# A helical minibinder against a bacterial ParB/Srx family protein

We begin with a minibinder of 69 residues, which lays two of its three helices against a short helix and the neighbouring strands and loops of its target, a bacterial ParB/Srx family N-terminal domain-containing protein.

Here is the target: KTFMILPWAGCSLNPKDIHFMQSSIKNQTGAHTVLDNAKALSNGSLKPSDLPAIKVWKDPSGKIWTLDHRRLAAFKIAGLNEVPVQWATPKEIAGQMWKMTTKTNGESIILKLGDGIKQIIGG

And here is the starting design: EEERELVETIKRSIRRFFEQMRRELSEAERRLRALIEQFRPVLSPEDFEEVKRVYRRERREHLERLASQ

Computed backbone of the complex, before any changes:
């Protein structure tokens, strides 16, 4: 097995310092739910390094925001203190900035579980 | 050329933001404005002014839509 050391291999942040741009996300959008991933992260069957690094960006006040809300939600639920991150490019930020809908200064996000059931993540 | 692509991406996101917005403009709009300002150093003054023109137009049209309801 061969690997290349990437420039971002050591870049990590505490999920408590990262904020949600969106006000809500769905628990299920594909094969894996936010809650399933959070449970796997909590019990160690999934490591943060097994997932693509979440992309983050910093505003002028120093506040850090993510483009990858579902993974951040799973990290926060799992109570992790350190996760791999990657700094977003201007183009990536531009393409996702329409999602800046938070009503809680990025402190929390609503996780939609289906059938009108919701859970608040973070705080 | 990469700058032109970035400008067009910003403009599309502004349009999408206001298209999906159905209610208040207060907090979310303020944050969008702040985010747009972060692009000032990576765009020419002319291109940044173009972005601001799109922003003002989309905001005006959004407010007009709300007033017609």
């Amino acid at each position: 097995k061969t690997f290349m050391i990437l420039p971002w291999a050591g870049c990590s942040l505490n999920p408590k310092d990262i904020h949600f741009m969106q006000s809500s996300i769905k628990n299920q959008t594909g094969a894996h739910t936010v809650l399933d991933n959070a449970k796997a992260l909590s019990n160690g069957s999934l490591k943060p390094s097994d997932l693509p690094a979440i992309k983050v960006w910093k505003d002028p006040s120093g506040k850090i925001w993510t483009l990858d809300h579902r993974r951040l939600a799973a990290f926060k639920i799992a109570g992790l203190n350190e996760v791999p991150v990657q700094w977003a490019t201007p183009k990536e930020i531009a393409g996702q900035m329409w999602k800046m809908t938070t009503k809680t200064n990025g402190e929390s996000i609503i996780l939609k579980l289906g059938d009108g059931i919701k859970q608040i993540i973070g705080g | 050329e990469e700058e032109r692509e970035l400008v067009e991406t910003i403009k599309r996101s502004i349009r999408r933001f206001f298209e999906q917005m159905r209610r208040e403009l207060s907090e979310a709009e303020r944050r969008l404005r702040a985010l747009i300002e972060q692009f000032r150093p990576v765009l020419s003054p002319e291109d940044f002014e173009e972005v601001k023109r799109v922003y003002r137009r989309e905001r005006r049209e959004h407010l007009e839509r709300l007033a017609s309801q």

Every structure is predicted, and every effect comes from comparing computed interfaces rather than from measurement.

Along the binder's first helix, Glu5 pairs with target Lys91, Ile10 rests on Met97, and Ser13 hydrogen-bonds to the backbone of Ala94. Binder Arg16, Phe17 and Gln20 gather around target Trp98. From the second helix, Leu32, Leu35 and Phe39 close in on target Met97, while Arg31 reaches Met100 and Asn105. We compare each variant with its parent, the best design so far.

## Glu5→Gln

We try Glu5→Gln, and predicted binding holds steady. Removing this charge from the first helix ends the salt bridge to target Lys91, which the glutamine only grazes. That bridge seems to contribute little, as is common for exposed ion pairs. We keep the parent.

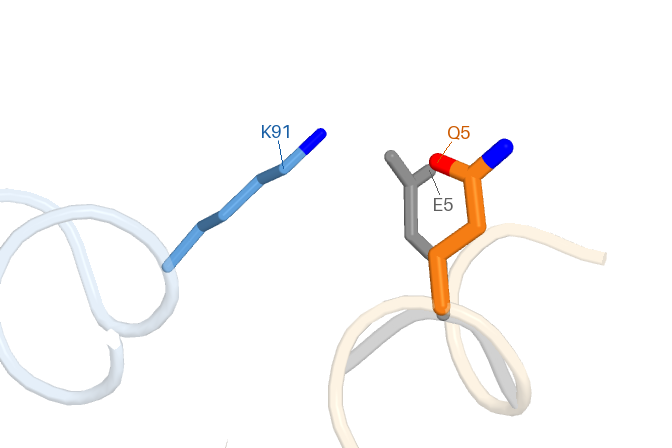
Glu5→Gln beside target Lys91, with the old side chain in gray, the new one in orange and the target's residue in blue. The close-ups each come from a single predicted structure, whose polar contacts are dashed; some don't hold up in repeat predictions, and the text doesn't count them.

## Ser13→Met, Gln20→Phe, Arg30→Gly and Phe39→Arg

The prediction for Ser13→Met, Gln20→Phe, Arg30→Gly and Phe39→Arg is a large setback, so the parent stays. The variant cannot be placed reliably. In the parent, Ser13 and Gln20 hydrogen-bond to the target's backbone, Phe39 covers target Pro90, Ile93, Ala94 and Met97, and Arg30 has no lasting contact. Losing those bonds or putting a charge on that nonpolar patch could each be costly.

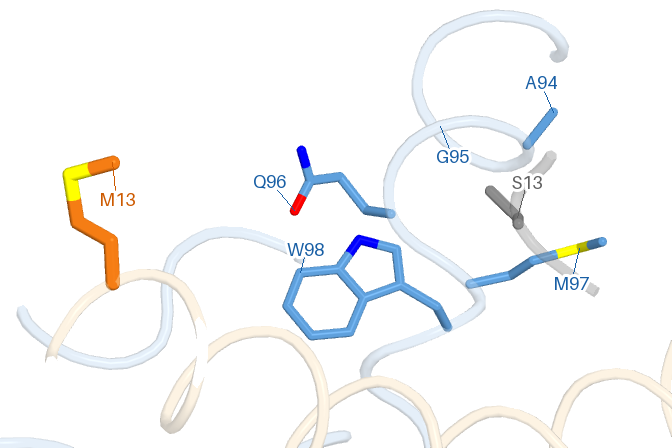
Ser13→Met, overlaid on the parent's pose, beside target Ala94, Met97 and Trp98.

## Ile14→Gln, Phe17→Met, Glu27→Asp and Arg31→His

With Ile14→Gln, Phe17→Met, Glu27→Asp and Arg31→His, we'd expect far weaker binding than the parent's, and we set the variant aside. No dependable pose emerges. The parent's Ile14 and Glu27 hardly engage the target, so suspicion falls on replacing Phe17, which leans on target Trp98, and Arg31, which bonds to Asn105. We cannot separate the four effects, though.

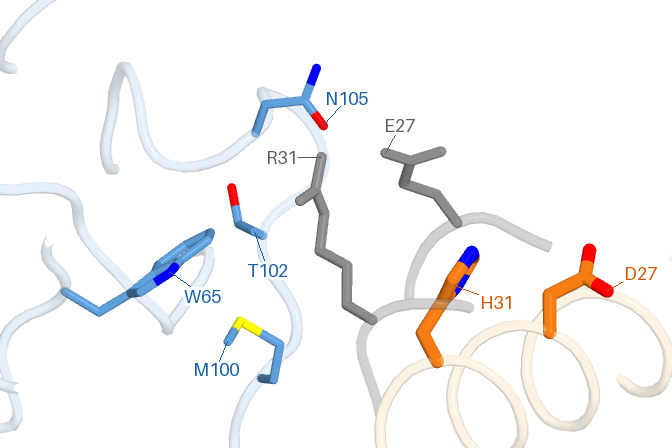
Arg31→His and Glu27→Asp near target Trp65, Met100, Thr102 and Asn105.

## Arg23→Glu

Bearing Arg23→Glu, the binder is predicted to bind more strongly. This position lies in the loop after the first helix, where arginine finds no regular partner. Glutamate just brushes target Lys103, so the benefit may be electrostatic, with a negative charge replacing a positive one near a lysine. This variant becomes the parent.

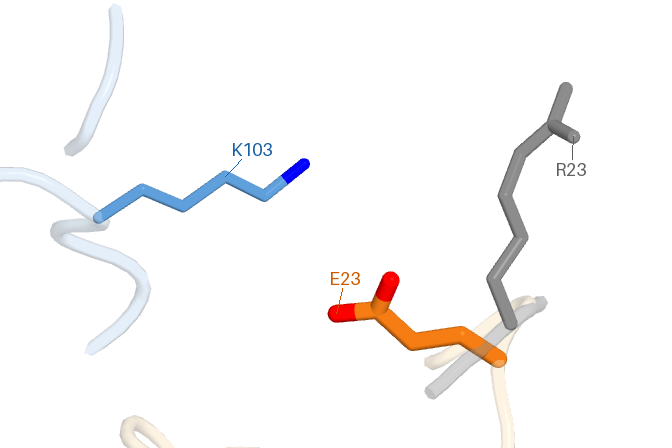
Arg23→Glu with target Lys103.

## Ile10→Lys

We try Ile10→Lys, and modelled binding drops sharply. Isoleucine sits against target Met97, in the middle of the interface, while the lysine variant has no trustworthy placement. Burying a charge in such nonpolar surroundings is the likely problem. Ile10 stays.

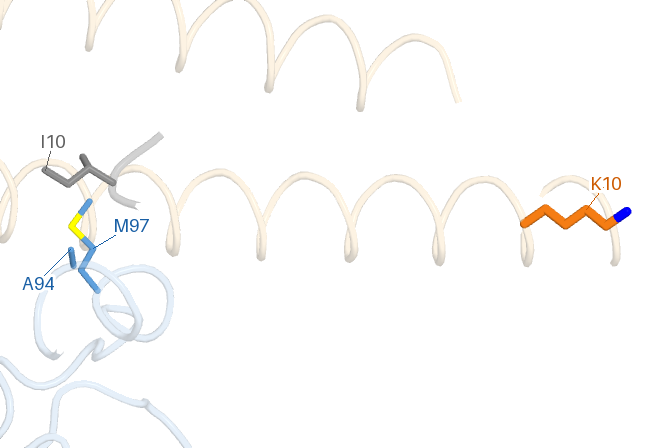
Ile10→Lys, overlaid on the parent's pose, near target Ala94 and Met97.

## Glu5→Asp, Leu6→Met, Ser13→Glu and Phe17→Tyr

For Glu5→Asp, Leu6→Met, Ser13→Glu and Phe17→Tyr, the computed result is a major setback, and the parent stands. These mutations alter the first helix where it meets target Pro90, Lys91, Ala94, Met97 and Trp98, and the new pose is too uncertain to read. Three are fairly conservative, which makes a charged Glu13 against the target's backbone a plausible but unproven cause.

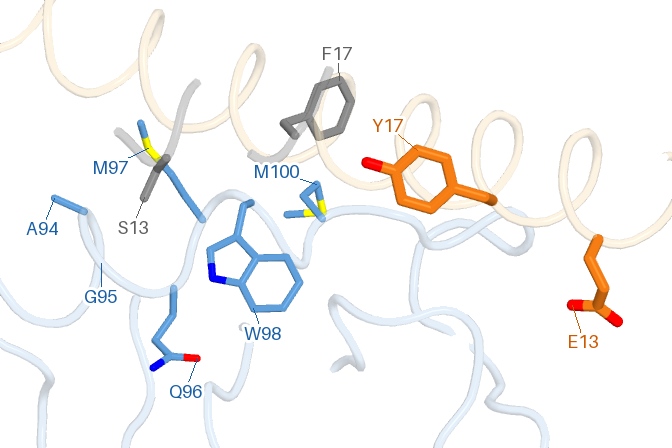
Ser13→Glu and Phe17→Tyr, overlaid on the parent's pose, near target Ala94, Met97, Trp98 and Met100.

## Thr9→Ile and Val42→Leu

For the Thr9→Ile and Val42→Leu variant, we'd expect stronger binding than the parent's. On the first helix, Ile9 keeps threonine's contact with target Ala94 and adds Lys91. On the second, Leu42 reaches target Pro90, where valine has no consistent contact. Binder Glu2 also gains a salt bridge to Lys91. Extra nonpolar packing probably helps, though neither mutation can take the credit alone. Both go forward.

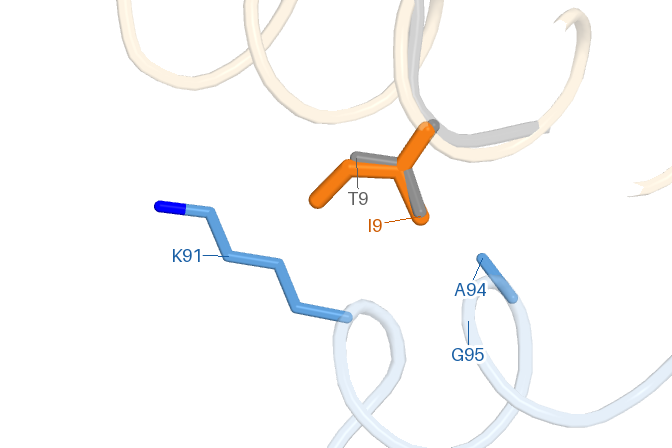
Thr9→Ile beside target Lys91, Ala94 and Gly95.

## Leu25→Asn

Carrying Leu25→Asn, the binder is modelled as binding more tightly. Leucine in this loop has no settled contact, and asparagine only skims target Thr101 and Lys103. Such light contacts explain little, although a polar side chain may better suit this polar target loop. Asn25 joins the parent.

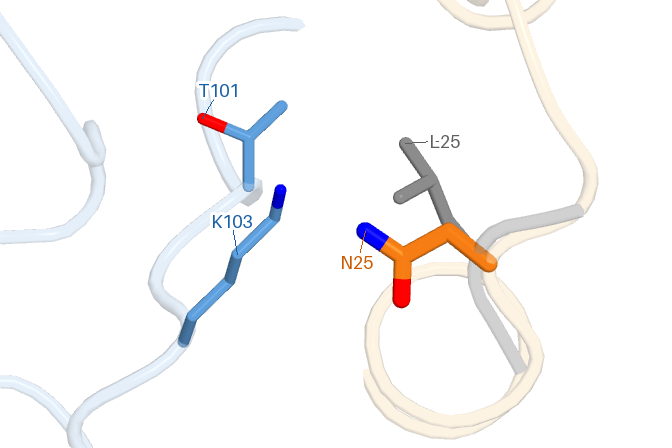
Leu25→Asn near target Thr101 and Lys103.

## Glu2→Asp and Ser13→Asn

We try Glu2→Asp with Ser13→Asn, and predicted binding stays about level. Asp2 preserves the salt bridge to target Lys91. Asn13 preserves the bond to the backbone of target Ala94 and adds packing against Ala94 and Gly95. Elsewhere, binder Phe39 gains target Met97 while Leu35 loses Met100. It looks like an even trade, and the parent is unchanged.

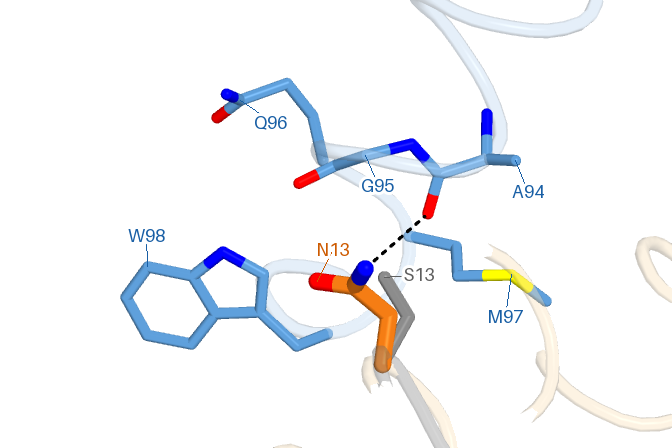
Ser13→Asn beside target Ala94, Gly95, Met97 and Trp98.

## Ser13→Met

The prediction for Ser13→Met alone is a large setback. Methionine touches target Ala94 and Met97 but gives up the backbone hydrogen bond and the contact with Trp98. Binder Ile10 and Leu32 also lose Met97, and Phe17 loses Trp98, while Leu6, Ala34 and Leu35 pick up contacts elsewhere. The long side chain apparently shifts the binder off its seat, so we keep serine.

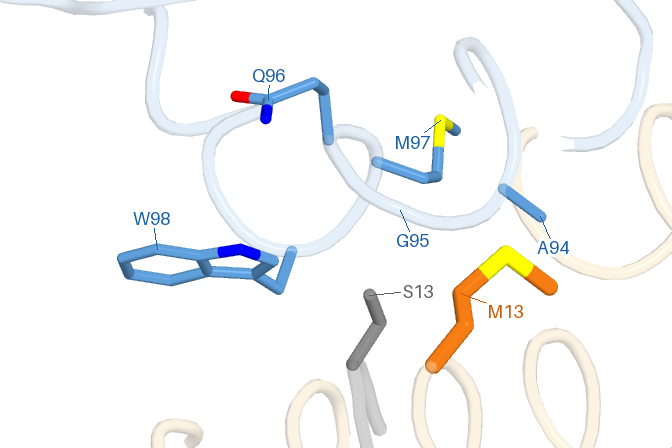
Ser13→Met with target Ala94, Met97 and Trp98.

## Phe17→Val

With Phe17→Val, we'd expect weaker binding than the parent's. Valine still meets target Trp98, but a small branched side chain presumably covers less of it than an aromatic ring does. Binder Leu35 also loses target Met100. Phe17 remains.

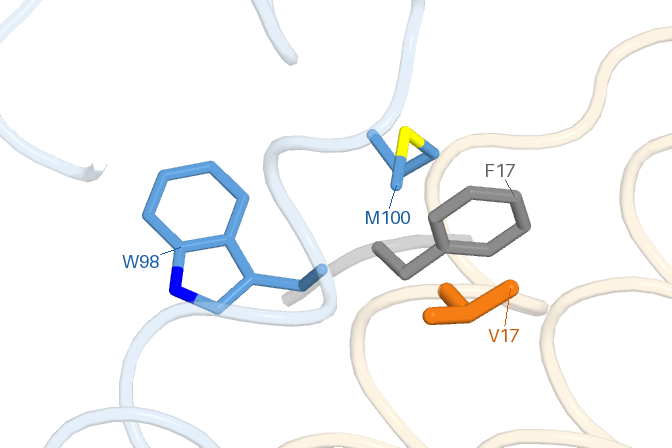
Phe17→Val near target Trp98 and Met100.

## Ser13→Asn

Bearing only Ser13→Asn, the binder has essentially unchanged predicted affinity, and the parent stays. The contacts repeat those seen alongside Asp2, including the bond to target Ala94. Set against methionine, this suggests that position 13 suits a compact polar side chain.

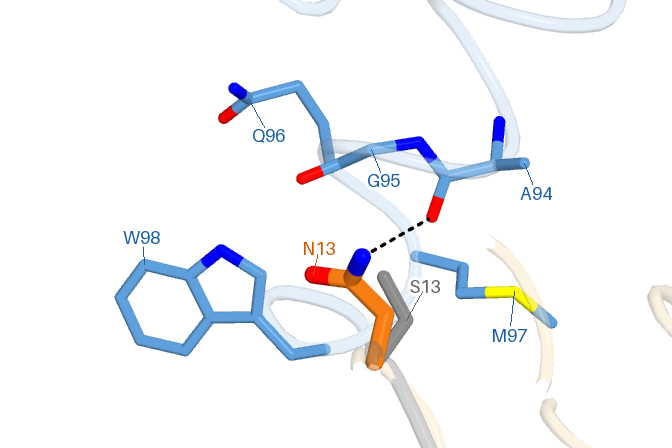
Ser13→Asn against the target stretch from Ala94 to Trp98.

## Gln20→Glu

We try Gln20→Glu, and modelled binding holds steady. At the end of the first helix, glutamate still lies against target Trp98 but lacks the amide that donates a hydrogen bond to its backbone. That bond appears dispensable. We retain Gln20.

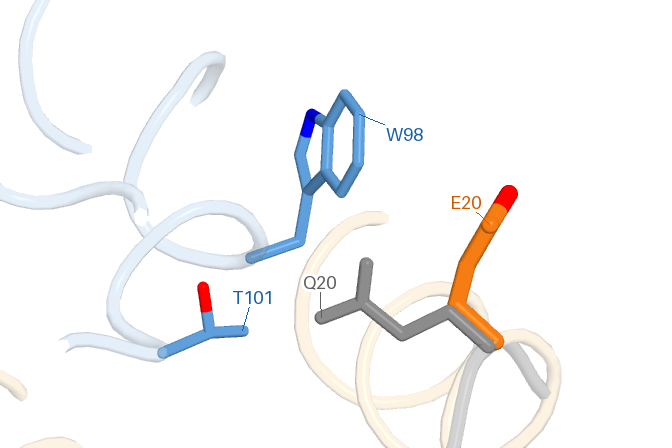
Gln20→Glu near target Trp98 and Thr101.

## Ile9→Thr and Ser13→Ile

For Ile9→Thr with Ser13→Ile, the computed result is a severe setback, and neither is kept. There is no reliable pose to inspect. Threonine reverses a mutation that adds packing on target Lys91, but earlier parents accommodate it. The likelier trouble is Ile13, whose branched side chain cannot hydrogen-bond to target Ala94.

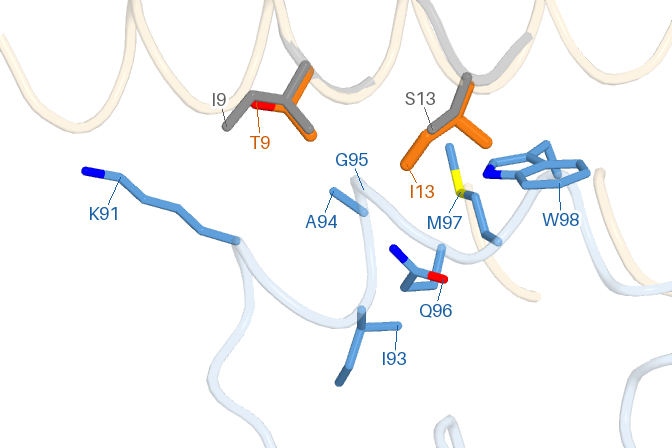
Ser13→Ile and Ile9→Thr, overlaid on the parent's pose, near target Lys91, Ala94, Met97 and Trp98.

## Leu66→Ile

For the Leu66→Ile variant, we'd expect binding on par with the parent's. This position is on the third helix, where neither side chain engages the target, so a conservative swap has little to act on. The parent carries on.

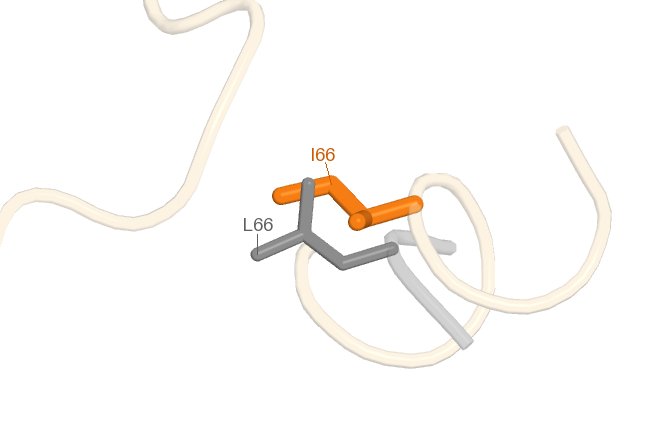
Leu66→Ile, with no target residue close enough to draw.

## Ile10→Met, Ser13→Asn, Ala28→Gly and Arg31→Lys

Carrying Ile10→Met, Ser13→Asn, Ala28→Gly and Arg31→Lys, the binder is predicted to bind more strongly, and all four enter the parent. Met10 stays on target Met97. Asn13 sits against target Gly95 and Trp98, without serine's bond to Ala94, and Gly28, like alanine, makes only glancing contact.

Lys31 keeps arginine's contacts with target Trp65, Met100 and Asn105, but sheds the close approach to the like-charged Lys63. Binder Phe17 now reaches target Met100 and Thr101, and Asn25 bonds to the backbone of Thr101. Less repulsion and a closer fit to this loop may both contribute, but we cannot single out one mutation.

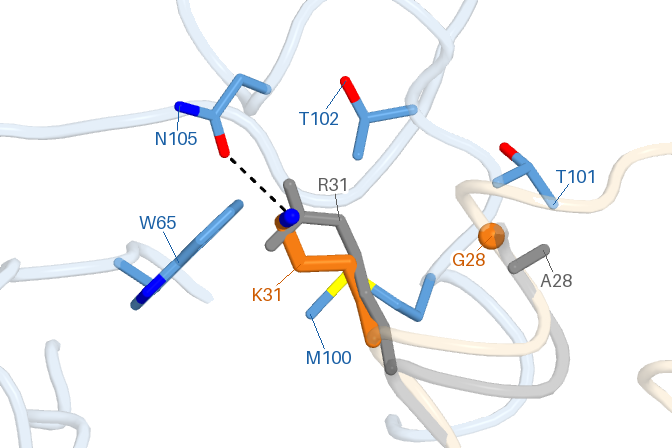
Arg31→Lys and Ala28→Gly near target Trp65, Met100, Thr101, Thr102 and Asn105.

## Ile14→Trp and Lys31→Tyr

We try Ile14→Trp with Lys31→Tyr, and predicted binding falls steeply. Trp14 presses on target Met97, which isoleucine only grazes. Tyr31 keeps lysine's partners, adding target Thr102 and a hydrogen bond to Lys63. Binder Asn13 gains bonds to the target's backbone, while Ile36 loses Met97. These mostly richer contacts don't explain the result, though two bulky rings might strain the fit. We keep the parent.

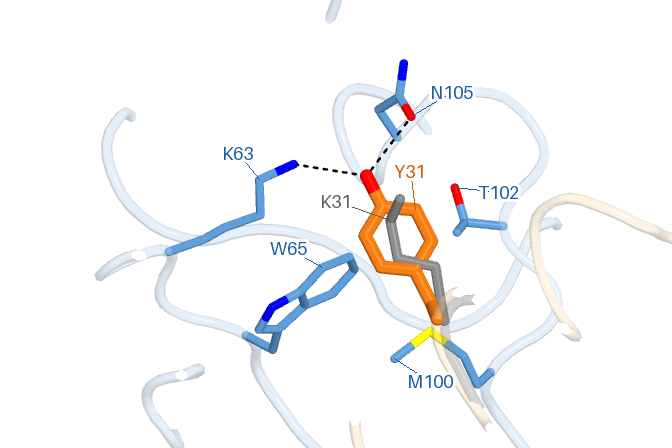
Lys31→Tyr among target Lys63, Trp65, Met100, Thr102 and Asn105.

## Gln20→Glu in the current parent

The prediction for Gln20→Glu in this background is a neutral change. Again the packing against target Trp98 survives and the backbone hydrogen bond goes, supporting the idea that this bond matters little. Gln20 stays.

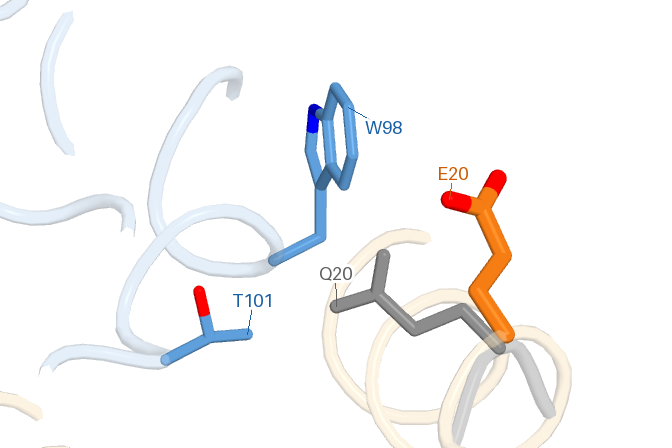
Gln20→Glu beside target Trp98 and Thr101.

## What this target wants from a binder

The best design overall carries Thr9→Ile, Ile10→Met, Ser13→Asn, Arg23→Glu, Leu25→Asn, Ala28→Gly, Arg31→Lys and Val42→Leu. Its interface is modelled with confidence, and its predicted binding is far better than the starting design's.

Here is its sequence: EEERELVEIMKRNIRRFFEQMREENSEGERKLRALIEQFRPLLSPEDFEEVKRVYRRERREHLERLASQ

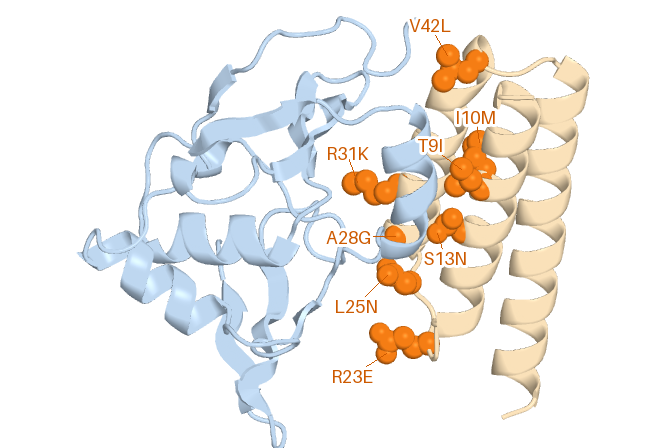
The whole final complex, with the target in pale blue, the binder in pale orange and the side chains that differ from the start as orange spheres.

The predictions favor a nonpolar cradle for the target's short helix. Binder Met10, Leu32, Leu35, Ile36 and Phe39 surround target Met97, while Ile9 and Leu42, introduced together, extend the packing over Lys91 and Pro90. Against target Trp98, binder position 17 does better with phenylalanine than with valine, and position 13 suits a compact polar residue, serine or asparagine.

Toward the target's loop, they favor polar and complementary side chains. In the final model, binder Glu23 forms a salt bridge with target Lys103, Asn25 bonds to the backbone of Thr101, and Lys31 bonds to Asn105. By contrast, the salt bridge from binder Glu5 and the hydrogen bond from Gln20 look optional.

The predictions argue against lysine at binder position 10, methionine and probably other bulky residues at 13, and the pairing of large aromatics at 14 and 31. They favor preserving the close fit around target Met97 and Trp98, then matching charge and polarity at its edges.